Interviewer: The target is an XRE family transcriptional regulator from Bacillaceae, and the binder is an antibody Fv.

Target sequence: MLFTIGQSLRMLRFKKNLTQLEVARNIGISVNSLSRYENDERFPKKKVIEKLADFYGVEVNQILINAYTSEENGEGMN

Starting antibody: VH: EVQLVESGGGLVQPGGSLRLSCAASGFTFSSYHMSWVRQAPGKGPEWVANIYYDGSKKHYVDSVKGRFTISRDNAKNSLYLQMNSLRAEDTAVYYCARLLPRFSRFDYWGQGTLVTVSS VL: DIQMTQSPSSLSASVGDRVTVTCRASEFITNRLNWYQQKPGKAPKVLIYAADKLQSGVPSRFSGSGSGTDFTLTISSLQPEDFATYYCQQVISLPYTFGQGTKLEIK

Structure prediction before any mutation:
């Protein structure tokens, strides 16, 4: 399965049981921007990805690798 | 080899409806996001709609919102575009395309089906 | 929406020439820029993604460069099969938008 960056970000937020507003305020972006990132309407700049990684306590690569995950995750759901 | 084959195009009057189909083969269709991209004669391509691999999210260009519906049937390896309230500016070749989320590129396209909206 | 403007609209070149096509975005798009080739009567085919990364199966004579708002596609030694129209596409935000195209004609 190829996860989008938006799907990865939404899963991280749900794991923390946070609203978009709470995350956006903590990292210094608008809630509209975070919503667009999570909905795959806008790809975040590198600086924003770094802030999200720091906030969620993950490596930047964990966010980006999910966005680049190979097709095997979604291959027929074997 | 990946194949995408569109069908369902034709001549329709303004206000009419058409349903486009795209038959996919040569890859695990249910693992891939898909898109419709159209190209009016003599113009560049225009992205129309996306659908996630599982159908859980859809995106549309503003000019077609409320009129077009993208859908998929993973059991049939098929992608669809229901087009209602068609307008002259919808006249184009419609392509089914496979969307790779890494840098949002269309790596395989069908050969397209022509939709002509004319009085 | 982000407008993509290509230059030139058309050009003629000879086999073996080095050819350059440019693309300008109306706002900053980072490296989120793809290039497509379209031959008459055919669907587009992706050549370059992320401004400078070569899609699998695409000949190495194709290359891309640029970042921000100004991007270039280069064909280092033009071949007869490179006669086509070339499109850039921004993918930083929806709606994804394409340039108007550059038609490359072989003399």
């Amino acid at each position: 399965m190829l996860f989008t960056i938006g799907q990865s970000l939404r899963m991280l937020r749900f794991k923390k049981n946070l609203t978009q507003l709470e995350v956006a305020r903590n990292i210094g972006i608008s809630v509209n921007s975070l919503s667009r990132y999570e909905n795959d309407e806008r790809f975040p700049k590198k600086k924003v990805i770094e802030k999200l990684a720091d906030f969620y306590g993950v490596e930047v690569n964990q966010i980006l690798i999910n966005a680049y995950t190979s097709e095997e995750n979604g291959e027929g759901m074997n | 080899e990946v194949q995408l084959v569109e069908s369902g195009g034709g001549l329709v009057q303004p206000g009419g409806s058409l349903r486009l189909s795209c038959a996919a083969s040569g890859f695990t269709f249910s693992s891939y996001h898909m898109s419709w991209v159209r190209q009016a004669p003599g113009k560049g391509p225009e992205w129309v709609a996306n659908i996630y691999y599982d159908g859980s999210k859809k995106h549309y260009v503003d000019s077609v919102k409320g009129r077009f519906t993208i859908s998929r049937d993973n059991a049939k390896n098929s992608l669809y575009l229901q087009m209602n309230s068609l307008r002259a500016e919808d006249t184009a070749v419609y392509y089914c395309a496979r969307l790779l989320p890494r840098f949002s590129r269309f790596d395989y396209w069908g050969q397209g089906t022509l939709v002509t909206v004319s009085s | 929406d982000i407008q993509m403007t290509q230059s030139p609209s058309s050009l003629s070149a000879s086999v073996g020439d080095r050819v350059t096509v440019t693309c300008r975005a109306s706002e900053f798009i980072t490296n989120r820029l793809n290039w497509y080739q379209q031959k008459p009567g055919k669907a587009p085919k992706v050549l370059i993604y992320a401004a400078d990364k070569l899609q699998s199966g695409v000949p190495s004579r194709f290359s891309g460069s640029g970042s921000g708002t100004d991007f270039t596609l280069t064909i280092s030694s033009l071949q007869p099969e490179d006669f086509a129209t070339y499109y850039c596409q921004q993918v930083i935000s929806l709606p994804y938008t394409f340039g108007q195209g550059t038609k490359l004609e072989i003399k």

Numbering runs sequentially along each chain. How does this design sit?

Designer: All structures and outcomes here are computed, and none is measured. The light chain lies along a target loop, with light-chain Ile92 and Leu94 making backbone hydrogen bonds to target Phe43 and Glu41. Light-chain Arg32 rests against that phenylalanine, and light-chain Glu27 forms a salt bridge with target Arg42.

Heavy-chain Tyr52, Lys57 and His59 hydrogen-bond to the neighbouring target Asn39 and Asp40. Heavy-chain His33, Tyr53 and Pro101 meet the target's N-terminus, while heavy-chain Arg102 leans on Tyr68 in a target helix.

Interviewer: What happens with heavy-chain Y53H and R102S?

Designer: The mutant ranks about the same, so the start remains the baseline. In CDR-H2, histidine takes over tyrosine's contact with target Met1. In CDR-H3, serine still reaches target Tyr68, suggesting that this pose has little need for arginine's length or charge there.

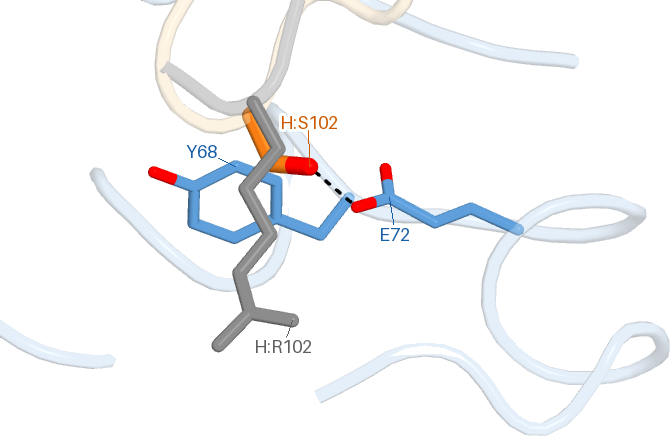
Heavy-chain R102S near target Tyr68 and Glu72, with old side chains gray, new ones orange and target residues blue. The close-ups each come from a single predicted structure, whose polar contacts are dashed; some don't hold up in repeat predictions, and the text doesn't count them.

Interviewer: And heavy-chain R105N with light-chain T30S and I92M?

Designer: That ranks better, and all three carry forward. In CDR-L3, light-chain Met92 keeps the backbone bond to target Phe43 and the contact with Arg42, and now packs against Phe43 too. A flexible methionine may fit that ring more closely than branched isoleucine.

Light-chain Ser30 loses threonine's faint contact with target Lys45, while heavy-chain Asn105 grazes target Glu72, where arginine had no steady partner. Heavy-chain Tyr32 also picks up target Glu75. No single mutation can take the credit.

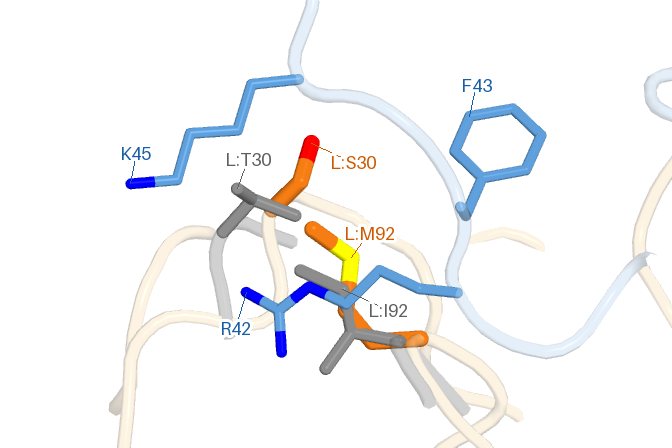
Light-chain I92M and T30S with target Arg42, Phe43 and Lys45.

Interviewer: What about heavy-chain P101R and R102P, which swap two neighbours in CDR-H3?

Designer: The swap ranks far better and becomes the baseline. Before it, heavy-chain Pro101 lies against target Leu2, Phe3 and Thr4, and heavy-chain Arg102 against target Ile65. Afterwards the pose shifts. The new Arg101 packs against target Ala67 and hydrogen-bonds to its backbone, while the new Pro102 sits on target Thr4 and Asp40, with a backbone hydrogen bond to Tyr68.

Heavy-chain Phe103 gains target Asp40, and heavy-chain Tyr52 trades target Gln7 for packing on Thr4 and Asp40. Proline restricts the backbone, so moving it plausibly reshapes the loop to fit between these patches.

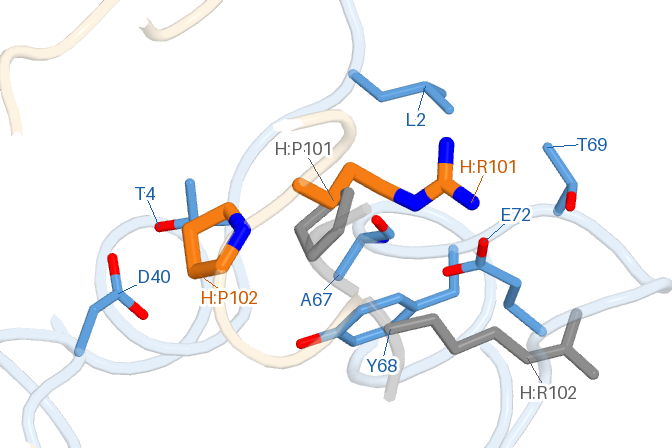
Heavy-chain P101R and R102P among target Leu2, Thr4, Asp40, Ala67 and Tyr68.

Interviewer: How do heavy-chain F103R and light-chain M92Q fare?

Designer: Far worse than the baseline, which stays. Heavy-chain Phe103 covers the target loop from Asp40 to Phe43, plus Tyr68, and light-chain Met92 meets Arg42 and Phe43 of the same loop. The mutant has no reliable pose, so its contacts are unknown. Putting charged and polar groups in place of two hydrophobic ones probably spoils this shared patch.

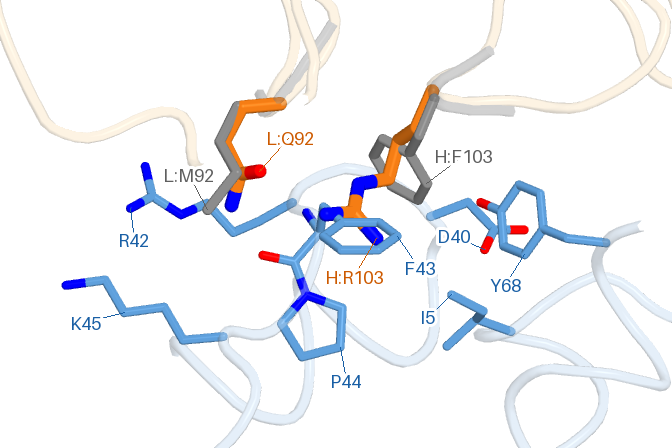
Heavy-chain F103R and light-chain M92Q laid onto the baseline pose near target Asp40, Arg42, Phe43 and Tyr68.

Interviewer: Next, heavy-chain H33F and N105R?

Designer: This pair ranks better and is kept. In CDR-H1, histidine only brushes target Thr4, whereas the larger, less polar phenylalanine packs against it, and heavy-chain Tyr52 gives up that contact. The restored heavy-chain Arg105 lightly touches target Glu71 and Glu72, where asparagine now has no steady contact. Light-chain Arg32 also gains a salt bridge to target Glu71. Closer packing and complementary charge could both contribute.

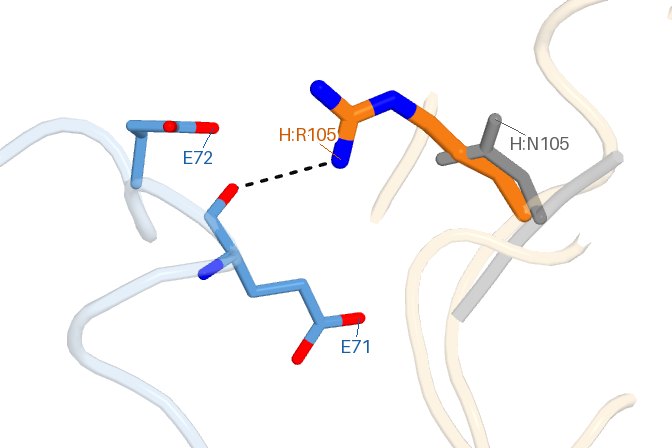
Heavy-chain N105R beside target Glu71 and Glu72.

Interviewer: What comes of heavy-chain P102H with light-chain L94Y?

Designer: It ranks far worse and is dropped, with no dependable placement on the target. In the baseline, heavy-chain Pro102 nestles against target Thr4 and Asp40. Light-chain Leu94 packs on target Glu41, and its backbone bonds to both Glu41 and Arg36. Histidine may loosen CDR-H3, or tyrosine's bulk may disturb those bonds.

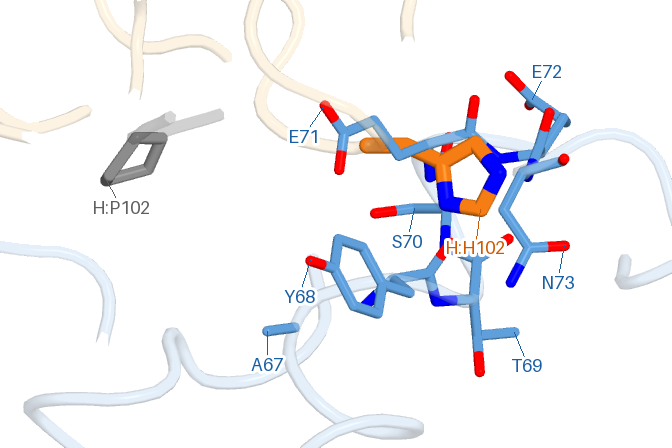
Heavy-chain P102H laid onto the baseline pose beside target Ala67 through Asn73.

Interviewer: And heavy-chain P102N and S104R, together with light-chain M92L?

Designer: Again the mutant ranks far worse, and its pose is unresolved. Asparagine removes the proline ring that meets target Thr4 and Asp40, and leucine changes the shape offered to target Phe43. Heavy-chain Ser104 just grazes target Glu71, so arginine suits the local charge, but any benefit fails to rescue this combination.

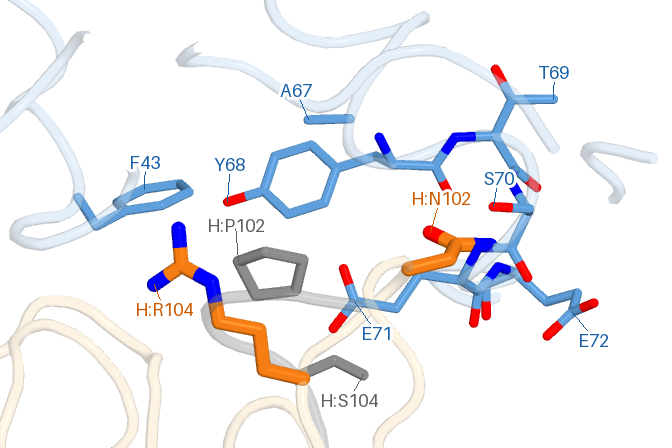
Heavy-chain P102N and S104R laid onto the baseline pose near target Phe43, Tyr68, Glu71 and Glu72.

Interviewer: What do heavy-chain F103E and light-chain K53H do?

Designer: They rank far worse, leaving the baseline in place. The pose moves, and heavy-chain Glu103 keeps only target Phe43, losing Asp40, Glu41 and Arg42. Light-chain position 53, in CDR-L2, has no steady contact before or after, which makes F103E the likelier cause. It removes a broad ring and brings negative charge toward two acidic target residues.

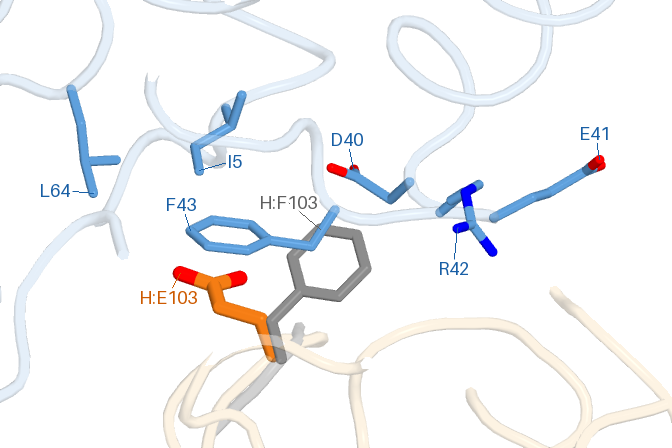
Heavy-chain F103E with target Asp40, Glu41, Arg42 and Phe43.

Interviewer: Suppose CDR-H3 takes heavy-chain R101K, P102V and S104V.

Designer: That mutant ranks far worse too, and no trustworthy pose emerges. In the baseline, heavy-chain Arg101 lies along target Ala67 and Tyr68 and forms a salt bridge with Glu71. Lysine preserves the charge, but the two branched valines replace the proline by target Thr4 and the small serine by target Glu71. My inference is that the loop no longer holds the same shape.

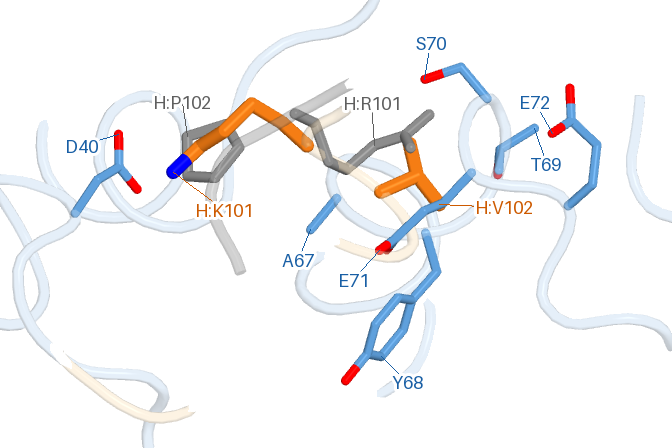
Heavy-chain P102V and R101K laid onto the baseline pose near target Asp40, Ala67, Tyr68 and Glu71.

Interviewer: How about heavy-chain R101V and P102H?

Designer: The ranking is far worse, so neither is kept. In a shifted pose, heavy-chain Val101 leaves the target helix and its salt bridge for Leu2 and Thr4, while heavy-chain His102 moves from target Thr4 and Asp40 to Tyr68. Heavy-chain Phe103 loses target Asp40 and Glu41, and heavy-chain Lys57 slips off target Asn39 and approaches the like-charged Arg10. This resembles the starting arrangement, consistent with the proline helping to position the loop.

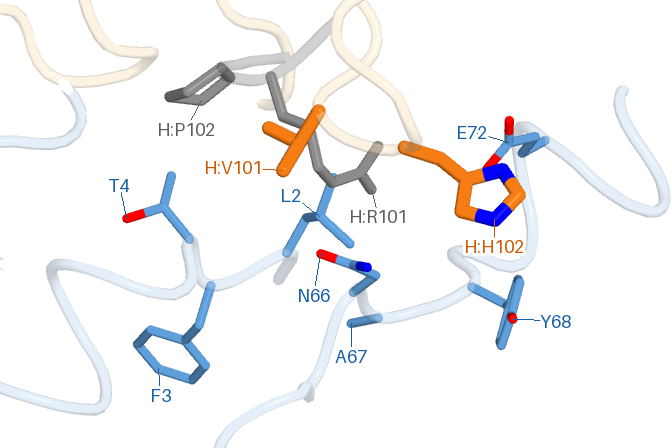
Heavy-chain R101V and P102H near target Leu2, Thr4, Ala67 and Tyr68.

Interviewer: Then heavy-chain Y52H, Y53S and P102L?

Designer: Far worse in rank, with no convincing pose. Heavy-chain Tyr52 both packs against and hydrogen-bonds to target Asp40, which the shorter histidine may not reach. Serine offers target Met1 much less surface than heavy-chain Tyr53 does, and leucine is hydrophobic but lacks proline's backbone constraint. The effects cannot be separated.

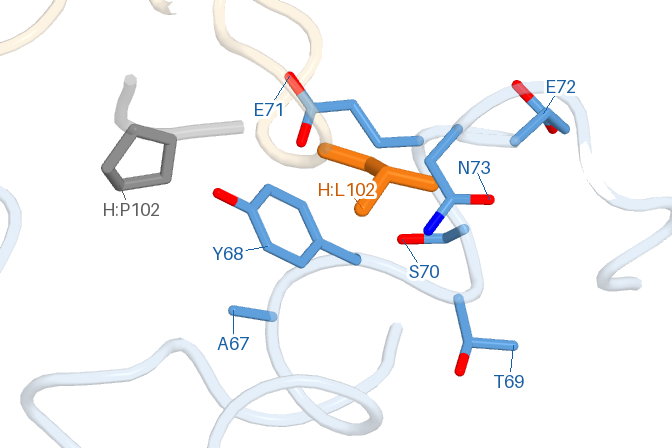
Heavy-chain P102L laid onto the baseline pose alongside target Ala67 through Asn73.

Interviewer: Where do heavy-chain Y53R, L100F and F103S land?

Designer: They rank far worse, and the baseline holds. New contacts do appear as the pose shifts. Heavy-chain Arg53 trades packing on target Met1 for a hydrogen bond to the Leu2 backbone, and heavy-chain Phe100 presses on target Glu72, which leucine only skims. Heavy-chain Arg101 and Arg105 form salt bridges with target Glu72 and Glu75, respectively.

However, heavy-chain Ser103 retains only target Phe43, and light-chain Arg32 loses its bridge to target Glu71. Extra salt bridges at the edge apparently cannot make up for lost central packing.

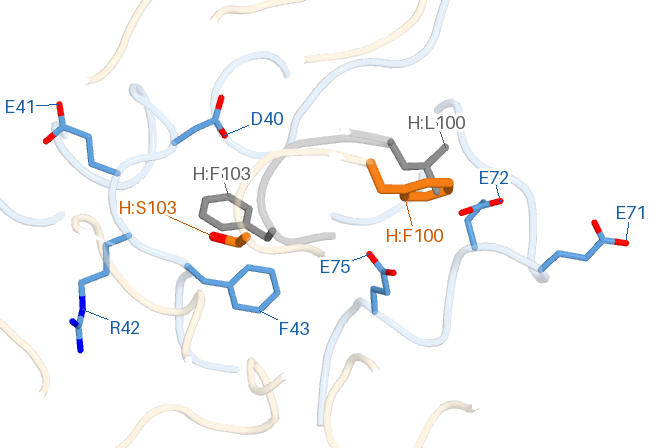
Heavy-chain F103S and L100F with target Asp40 through Phe43, Glu71, Glu72 and Glu75.

Interviewer: What about light-chain R32G and S93R?

Designer: This mutant ranks worse and is set aside. In CDR-L1, glycine gives up arginine's packing on target Phe43 and its salt bridge to Glu71. Light-chain Ser93 hydrogen-bonds to target Arg36, whereas Arg93 puts a positive charge near it and leans on target Arg42. The pose shifts, light-chain Leu94 loses its bond to target Arg36, and light-chain Phe28 leaves target Lys45. Both lost contacts and repulsion are plausible causes.

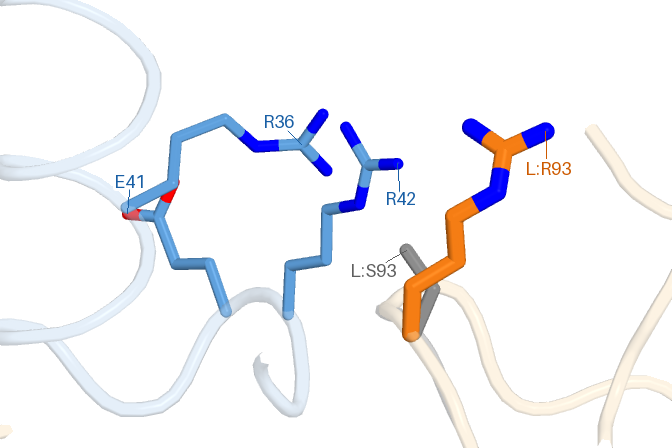
Light-chain S93R near target Arg36, Glu41 and Arg42.

Interviewer: And heavy-chain S31L and R101L with light-chain S93G?

Designer: It ranks about level with the baseline and is not adopted. With a shift in pose, heavy-chain Leu101 gives up target Ala67 and the Glu71 salt bridge, packing instead on Leu2, Ile65 and Tyr68. Heavy-chain Leu31 reaches target Met1, where serine has no steady contact. Light-chain Gly93 loses the bond to target Arg36 and only skirts Glu41 and Arg42. Hydrophobic packing seems to offset the lost polar contacts, so arginine is not indispensable at heavy-chain position 101.

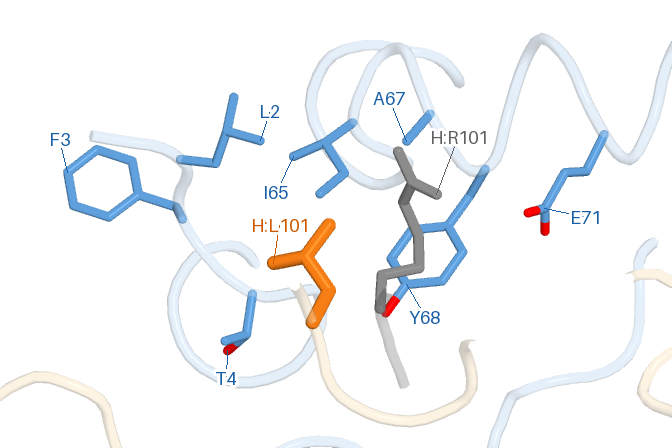
Heavy-chain R101L among target Leu2, Ile65, Ala67, Tyr68 and Glu71.

Interviewer: What happens with heavy-chain Y52R and F103Y, plus light-chain L94K?

Designer: The combination ranks far worse and finds no settled pose. All three original residues touch the target loop from Asp40 to Phe43. Arginine and lysine might seem suited to its acidic residues, but target Arg36 and Arg42 are close too, and tyrosine adds a hydroxyl to a possibly snug site. This mutant cannot show whether F103Y alone is tolerated.

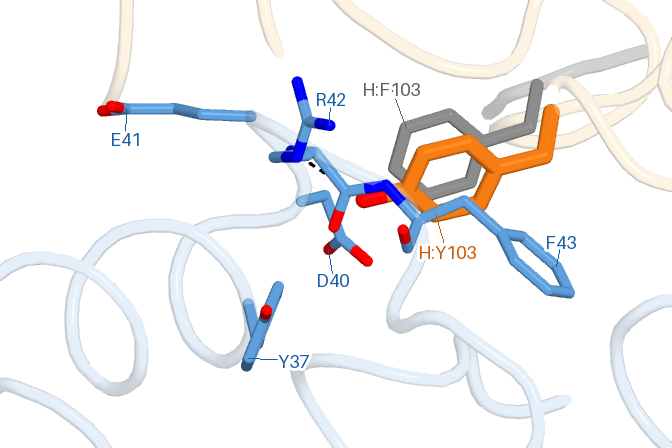
Heavy-chain F103Y laid onto the baseline pose near target Tyr37 and Asp40 through Phe43.

Interviewer: Which design comes out best overall?

Designer: The one carrying heavy-chain H33F, P101R and R102P with light-chain T30S and I92M, and with heavy-chain position 105 back to arginine. It ranks far better than the start, and its predicted interface is confident.

Final antibody: VH: EVQLVESGGGLVQPGGSLRLSCAASGFTFSSYFMSWVRQAPGKGPEWVANIYYDGSKKHYVDSVKGRFTISRDNAKNSLYLQMNSLRAEDTAVYYCARLLRPFSRFDYWGQGTLVTVSS VL: DIQMTQSPSSLSASVGDRVTVTCRASEFISNRLNWYQQKPGKAPKVLIYAADKLQSGVPSRFSGSGSGTDFTLTISSLQPEDFATYYCQQVMSLPYTFGQGTKLEIK

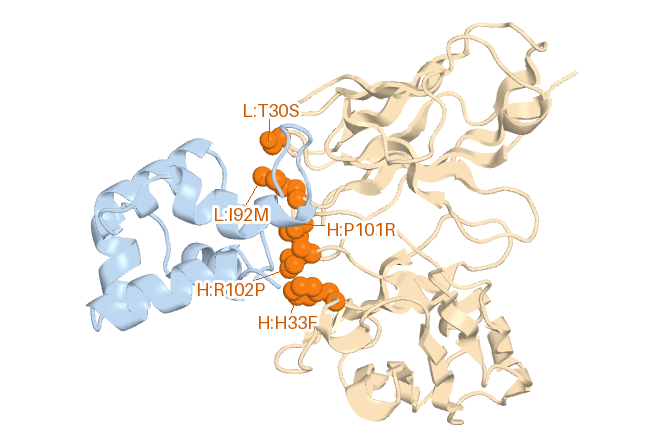
The whole final complex, with the target pale blue, the binder pale orange and side chains that differ from the start as orange spheres.

Interviewer: So what does this target want from a binder?

Designer: The predictions favor close cover of the target loop from Asp40 to Phe43. That means phenylalanine at heavy-chain 103 and proline at heavy-chain 102, with light-chain Met92 and Leu94 supplying packing and backbone hydrogen bonds. Heavy-chain Tyr52, Lys57 and His59 provide hydrogen bonds to target Asp40 and Asn39, and heavy-chain Phe33 offers a ring to target Thr4.

Around that centre, they favor arginine at light-chain 32 for target Phe43 and Glu71, and a small, neutral residue at light-chain 93. Heavy-chain 101 suits arginine, or leucine in the combination seen here.

They argue against moving or replacing that proline, putting small or charged residues at heavy-chain 103, and placing positive charge beside target Arg36. Because the mutations always come in groups, each single-position preference remains an inference.